How does a binder hold on to a surface that is partly oily and partly polar? The target here, an antirestriction protein from Vibrio (possibly a single domain of it), offers a largely helical site where nonpolar and aromatic side chains lie among amides and acids. A partner has to cover the former without leaving the latter short of hydrogen bonds.

The target sequence is MITSSILGQDDRLRFFPSITKQYIFFEQAVYHFFEKMCEDYDGAYWEFVELDNGGKFLYPRGKDIWHLVNSTTQESHDLSAEAAGICVTLITLSYYAMNAWEQEDQIELNKLAILEQQLYQYAMQLSEADNIRNIIN

The starting binder, a nanobody, is QVQLQESGGGLVQPGGSLRLSCAASGTDVGYNVMGWYRQAPGKERELVASITWKGYILYAESVEGRFTISRDNVKNTLYLQMNSLKPEDTAMYYCRDESDESWGQGTQVTVSS

Structure prediction before any mutation:
């Protein structure tokens, strides 16, 4: 069973750099994708989470339930904050993995793909696993 | 626990072909990031080819166009088809599960006239 830990204030600066060398753009992309998926999103404080298998994600505080829509498929679900954050993190990781592949950056591609797989494993043990899977496709 | 067993190495003339296999247990080659590495005598181990769980494939520049990585999810086996082999391809070849950081024992490829 994979376990999660919310990062304390002192560790937050290293969170995005541990994901990708493009970490400033990655962080902005997470918030941009979430804004596009969640019509009533008006900013939030985000918790940063590390998994004991090495995976990472972030989720928005402020609501217990977030309504997300994948604009490409029109799939929609009401999700907990954790599940909503996992969805947008997986989507952003997938986008950056595709970009690393297009740039023929083998090291970056493998790193992002491993992080994506590690987070997906965690997601699939949650009660919201089916909803997460449906949204991110 | 993950176990990876390579096979298919051997002695071949320049221009020849070999197909390496990596039989996996305790892991799912279709679900993980997998790679082939090689180590020539006196050199560091280098990544030759990788395939991600979503099927993204990259090759080292020195082998692109000549080697093909693939997998068979039913047999749970990773492959490296090696064509147009050159003496500089001579090395011990290793399978690696990048997600679990597990290594196989290696299989020797020797390209010599």
């Amino acid at each position: 069973m994979i376990t999660s830990s919310i990062l304390g204030q002192d560790d937050r600066l290293r969170f995005f750099p541990s994901i990708t060398k493009q970490y400033i753009f990655f962080e902005q992309a997470v918030y941009h994708f979430f804004e596009k998926m969640c019509e009533d999103y008006d900013g939030a404080y985000w918790e940063f989470v590390e998994l004991d298998n090495g995976g990472k994600f972030l989720y928005p505080r402020g609501k217990d339930i977030w309504h997300l829509v994948n604009s490409t498929t029109q799939e929609s679900h009401d999700l907990s904050a954790e599940a909503a954050g996992i969805c947008v993190t997986l989507i952003t990781l997938s986008y950056y993995a595709m970009n690393a592949w297009e740039q023929e950056d083998q090291i970056e591609l493998n790193k992002l793909a491993i992080l994506e797989q590690q987070l997906y494993q965690y997601a699939m043990q949650l009660s919201e696993a089916d909803n997460i899977r449906n949204i991110i496709n | 626990q993950v176990q990876l067993q390579e096979s298919g190495g051997g002695l071949v003339q320049p221009g020849g072909s070999l197909r390496l296999s990596c039989a996996a247990s305790g892991t799912d080659v279709g679900y993980n990031v997998m790679g082939w590495y090689r180590q020539a005598p006196g050199k560091e181990r280098e990544l030759v080819a990788s395939i991600t769980w979503k099927g993204y494939i990259l090759y080292a520049e020195s082998v692109e166009g000549r080697f093909t990585i693939s997998r068979d999810n039913v047999k749970n086996t990773l492959y490296l088809q090696m064509n147009s082999l050159k003496p500089e391809d001579t090395a011990m070849y290793y399978c690696r599960d990048e997600s679990d950081e597990s290594w196989g024992q290696g299989t020797q490829v020797t390209v010599s006239s």

Residues are numbered sequentially along each chain, not by an antibody scheme. Every structure and binding outcome here is computed, and none is measured. Each variant is made from, and compared with, the best design so far, called the reference.

The binder's W53, in CDR2, lies against the target's E116, Q117 and Y120. What does W53->D do to recognition of the target? Predicted recognition looks essentially the same, and the reference stays. The aspartate only grazes the target's A113, while the binder's Y31 gains a backbone hydrogen bond to the target's Q117. Such adjustments may offset the lost ring.

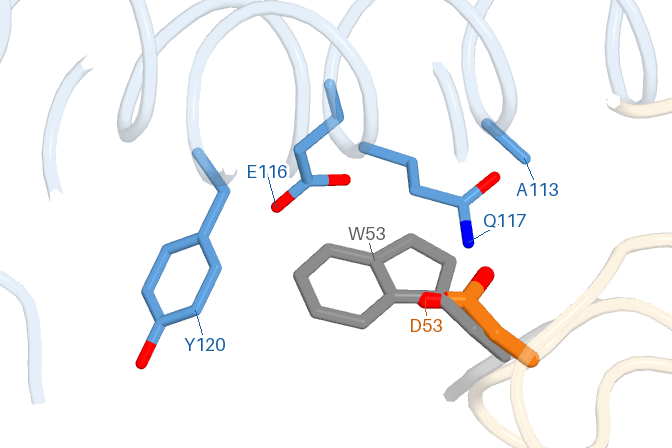
W53->D is shown with target residues A113, E116, Q117 and Y120, with the old side chain gray, the new one orange and the target's residues blue. Throughout, dashed lines are the polar contacts of just the one model drawn; some don't hold up in repeat predictions, and the text doesn't count them.

Does W53->R, replacing the same ring beside the target's E116, Q117 and Y120, help or hurt? It hurts predicted binding and is dropped. A positive charge near E116 might seem attractive, but the model cannot place this variant reliably, so there are no contacts to explain the result.

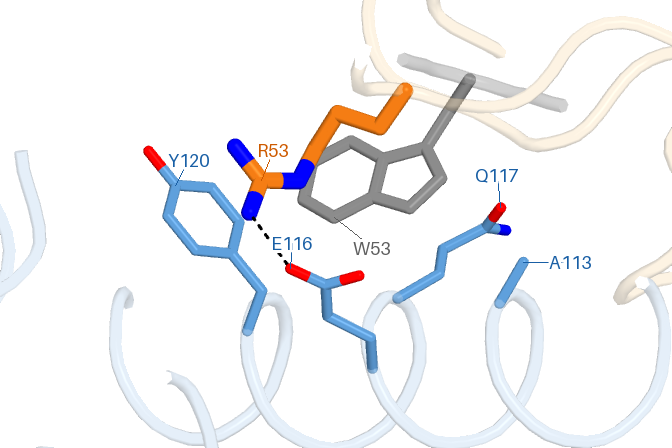
W53->R is shown with the target's A113, E116, Q117 and Y120.

In CDR3, the binder's S99 just brushes the target's I114 and Q117. Does S99->N reduce affinity? No, predicted affinity increases, and this variant becomes the reference. The asparagine rests against I114 and hydrogen-bonds to Q117, probably because its amide reaches farther than serine's hydroxyl. The binder's W53 also settles against the target's A113.

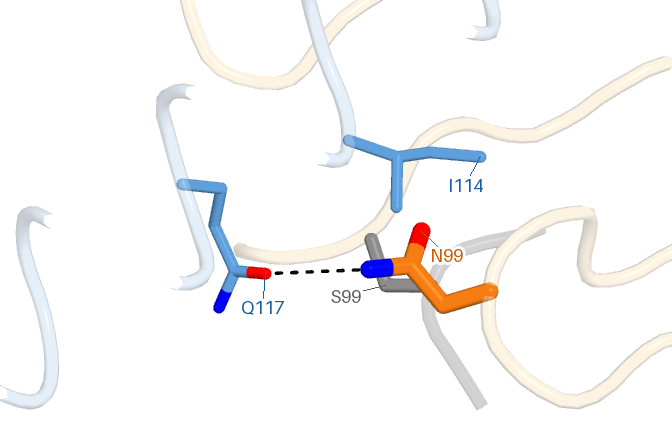
S99->N is shown with the target's I114 and Q117.

The binder's I57, in CDR2, makes a backbone hydrogen bond to the target's W101. Should we keep or toss I57->L? Toss it, because predicted binding worsens. The hydrogen bond survives, so the contacts do not explain the loss. Perhaps isoleucine's branch near the backbone helps hold this stretch in shape.

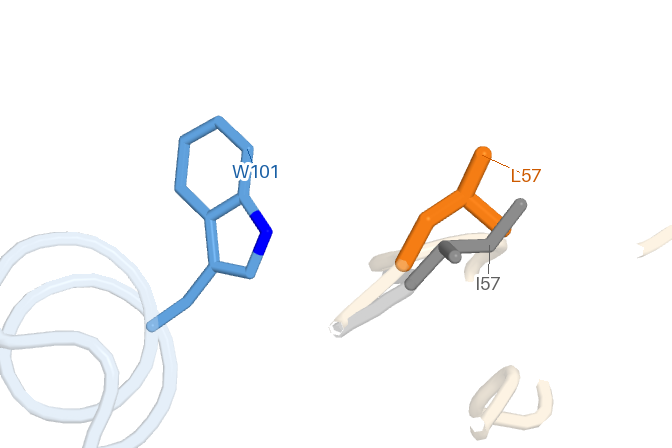
I57->L is shown with the target's W101.

The binder's W53 now touches the target's A113, E116, Q117 and Y120 and hydrogen-bonds to the backbone of A113. How does W53->F affect recognition? Predicted recognition suffers, and tryptophan stays. Phenylalanine keeps E116 and Q117 but loses A113 and Y120. Its smaller ring has no NH to donate a hydrogen bond, which may contribute, although aspartate's earlier tie shows that size alone is not the rule.

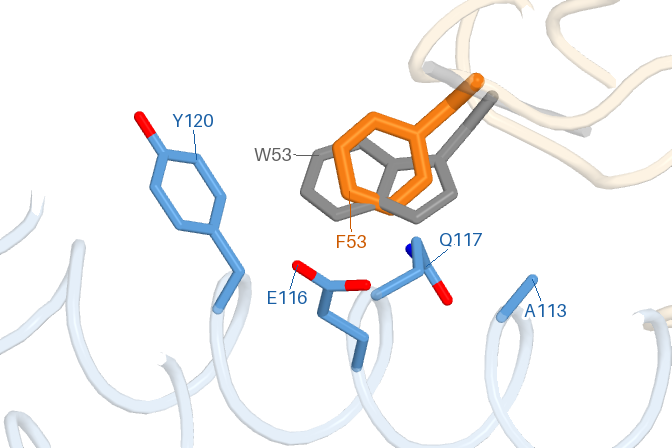
W53->F is shown with the target's A113, E116, Q117 and Y120.

The binder's L58, also in CDR2, sits against the target's W101, E104, Q106 and L109. Does L58->I help or hurt? It helps predicted binding and joins N99 in the reference. Isoleucine keeps E104, Q106 and L109 but gives up W101, so added contact is not the reason. The same bulk, branched differently, may simply fit better.

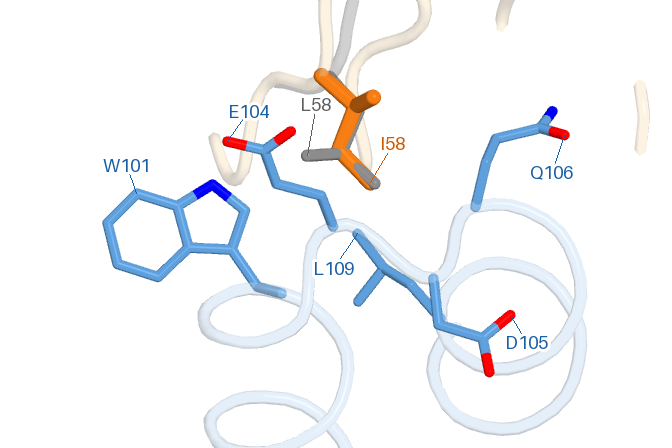
L58->I is shown with the target's W101, E104, D105, Q106 and L109.

The binder's S50, in CDR2, lightly touches the target's Q106 and N110, while its I58 covers the target's E104, Q106 and L109. Do S50->V and I58->G together reduce affinity? Yes, predicted affinity falls sharply, and neither is kept. Valine skims L109 and N110, glycine hardly reaches Q106, and a hydrogen bond from the binder's framework Y37 to Q106 disappears. Both a lost hydroxyl and lost nonpolar bulk could matter, and this variant cannot separate them.

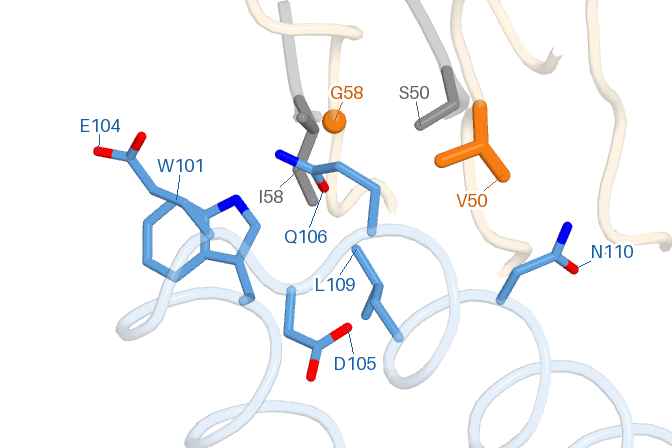
I58->G and S50->V are shown with the target's W101, E104, D105, Q106, L109 and N110.

The binder's Y56, in CDR2, leans on the target's M98, W101 and L109. Is Y56->E one to keep or toss? Toss it, as modelled binding worsens. Glutamate still meets W101 and L109 but loses M98. This patch is hydrophobic, and it probably offers a carboxylate little in return for shedding water.

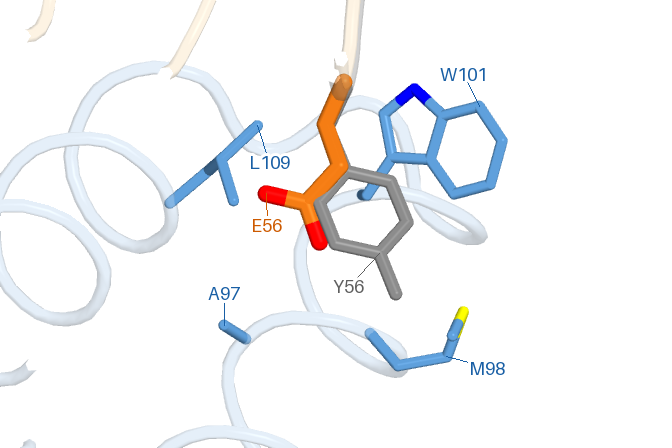
Y56->E is shown with the target's A97, M98, W101 and L109.

What happens to recognition with W53->Y, in place of the binder's tryptophan that spans the target's A113, E116, Q117 and Y120? Predicted recognition suffers, and the reference is unchanged. Tyrosine touches only Q117, and the hydrogen bond to the A113 backbone is gone. Its hydroxyl apparently cannot stand in for tryptophan's differently placed NH.

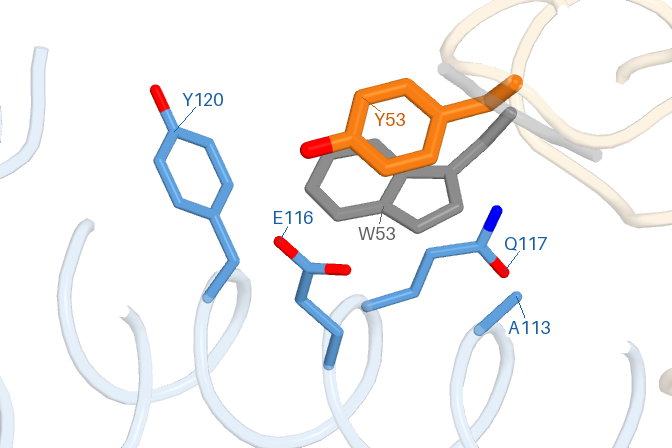
W53->Y is shown with the target's A113, E116, Q117 and Y120.

The binder's E98, in CDR3, makes only glancing contact with the target's Q106, N110 and I114. Does E98->Q help or hurt? It hurts predicted binding badly and is discarded. Glutamine remains near N110 and I114 but loses Q106, and the binder's Y37 loses its hydrogen bond to that same residue. Since the two side chains are nearly the same size, the carboxylate may be supporting a polar network around Q106.

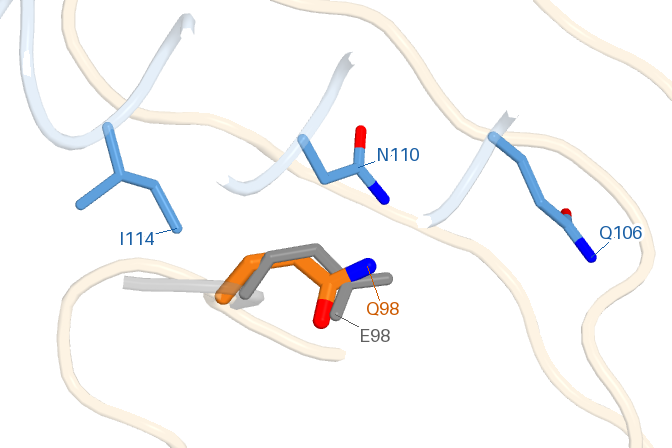
E98->Q is shown with the target's Q106, N110 and I114.

Does I58->V, trimming the binder's side chain that covers the target's E104, Q106 and L109, reduce affinity? Yes, computed affinity drops steeply, so isoleucine stays. Valine retains only Q106, and the binder's Y37 again loses its hydrogen bond there. Valine branches like isoleucine but is a carbon shorter, which suggests that this position needs reach as well as shape.

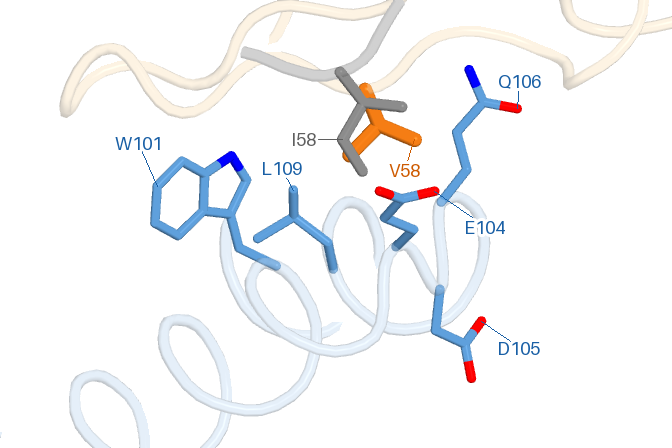
I58->V is shown with the target's W101, E104, D105, Q106 and L109.

The binder's S50 still only brushes the target's Q106 and N110. Do we keep or toss S50->A? Toss it, for predicted binding is far worse. Alanine makes no lasting contact with the target. The penalty is larger than serine's faint contacts would suggest, but its hydroxyl hydrogen-bonds to both amides in the starting model and may still suit that polar setting.

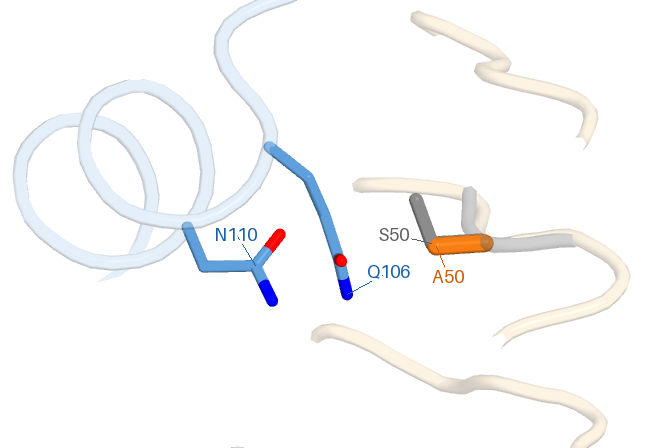
S50->A is shown with the target's Q106 and N110.

The binder's Y31, in CDR1, now scarcely meets the target's Q117, while its N99 touches the target's I114 and hydrogen-bonds to Q117. How do Y31->R and N99->T together affect recognition? Predicted recognition improves, and both swaps enter the reference. Arginine lies along Q117, threonine just grazes I114, and the binder's E98 gains a hydrogen bond to the target's Q106. These gains may outweigh asparagine's lost hydrogen bond, but neither swap can be credited alone.

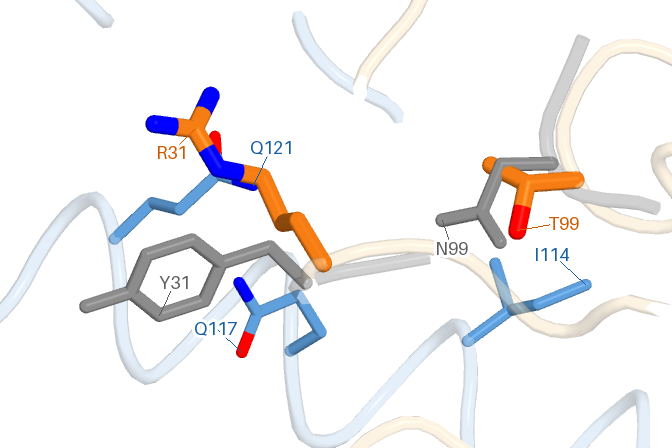
Y31->R and N99->T are shown with the target's I114, Q117 and Q121.

The binder's T52, in CDR2, nestles against the target's L109 and A113, and its E98 now hydrogen-bonds to the target's Q106. Do T52->M and E98->H together help or hurt? They hurt predicted binding severely, and both are dropped. No trustworthy arrangement of the complex emerges. Methionine might crowd the helix and histidine lacks the carboxylate, but either explanation is a guess.

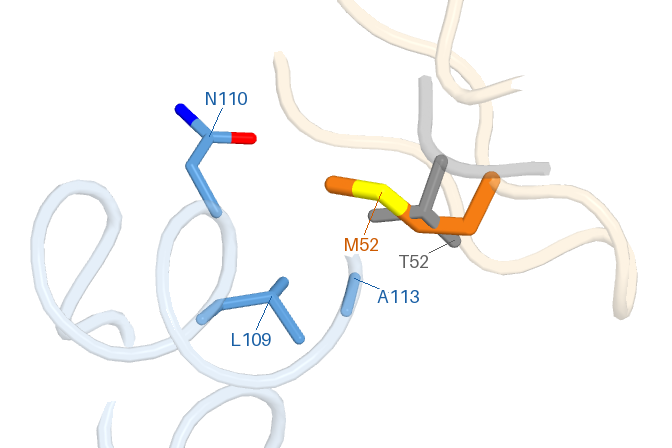
T52->M is shown with the target's L109, N110 and A113.

Does E98->G, removing the binder's side chain that hydrogen-bonds to the target's Q106, reduce affinity? Yes, predicted affinity decreases greatly, and glutamate stays. The binder shifts position, and the glycine backbone hydrogen-bonds to the target's Q118. Other new hydrogen bonds form too, but the binder's Y37 and L47 both lose hold of Q106. As with glutamine, removing the carboxylate seems to loosen the grip on that residue.

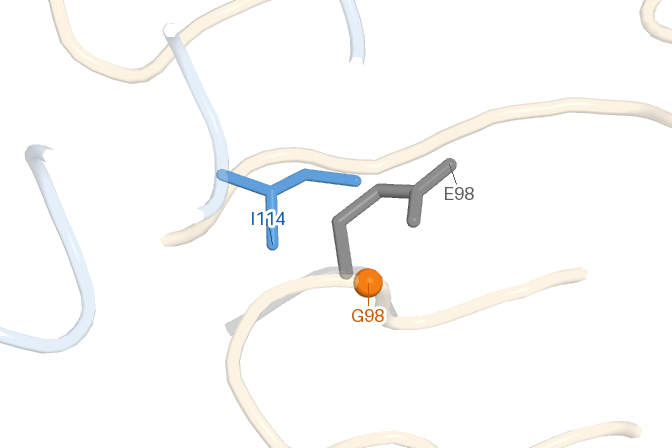
E98->G is shown with the target's I114, with the old binder laid onto the new pose.

The best design overall carries Y31->R, L58->I and S99->T, the last reached by way of asparagine. It is predicted to bind far better than the start, and its interface is modelled with confidence.

Its sequence is QVQLQESGGGLVQPGGSLRLSCAASGTDVGRNVMGWYRQAPGKERELVASITWKGYIIYAESVEGRFTISRDNVKNTLYLQMNSLKPEDTAMYYCRDETDESWGQGTQVTVSS

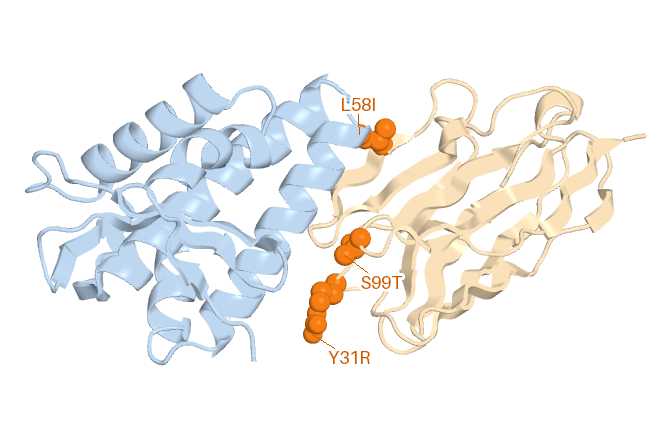
The whole final complex is shown with the target pale blue, the binder pale orange and the side chains that differ from the start as orange spheres.

So what does this target want from a binder? The predictions favor a well-surrounded Q106 on the target, with hydrogen bonds from the binder's Y37 and E98, nonpolar cover from its L47 and I58, and the small hydroxyl of S50 nearby. Over the target's hydrophobic M98, W101 and L109, they favor the binder's aromatic Y56, with isoleucine next door at 57, whose backbone bonds to W101.

Farther along the helix, the favored binder keeps W53 spanning the target's A113, E116, Q117 and Y120, although aspartate ties with it in the starting design. The binder's R31, beside the target's Q117, and T99 are favored as a pair. Its V33 and T52 also touch the helix, and its K54 forms a salt bridge with the target's E116, but none of these three is tested alone.

The predictions argue against removing the binder's carboxylate at 98 or hydroxyl at 50, shortening 58, and putting an acid at 56, leucine at 57, or arginine or a smaller ring at 53. Even a faint contact or a conservative swap can matter greatly to predicted binding here, especially around the target's Q106.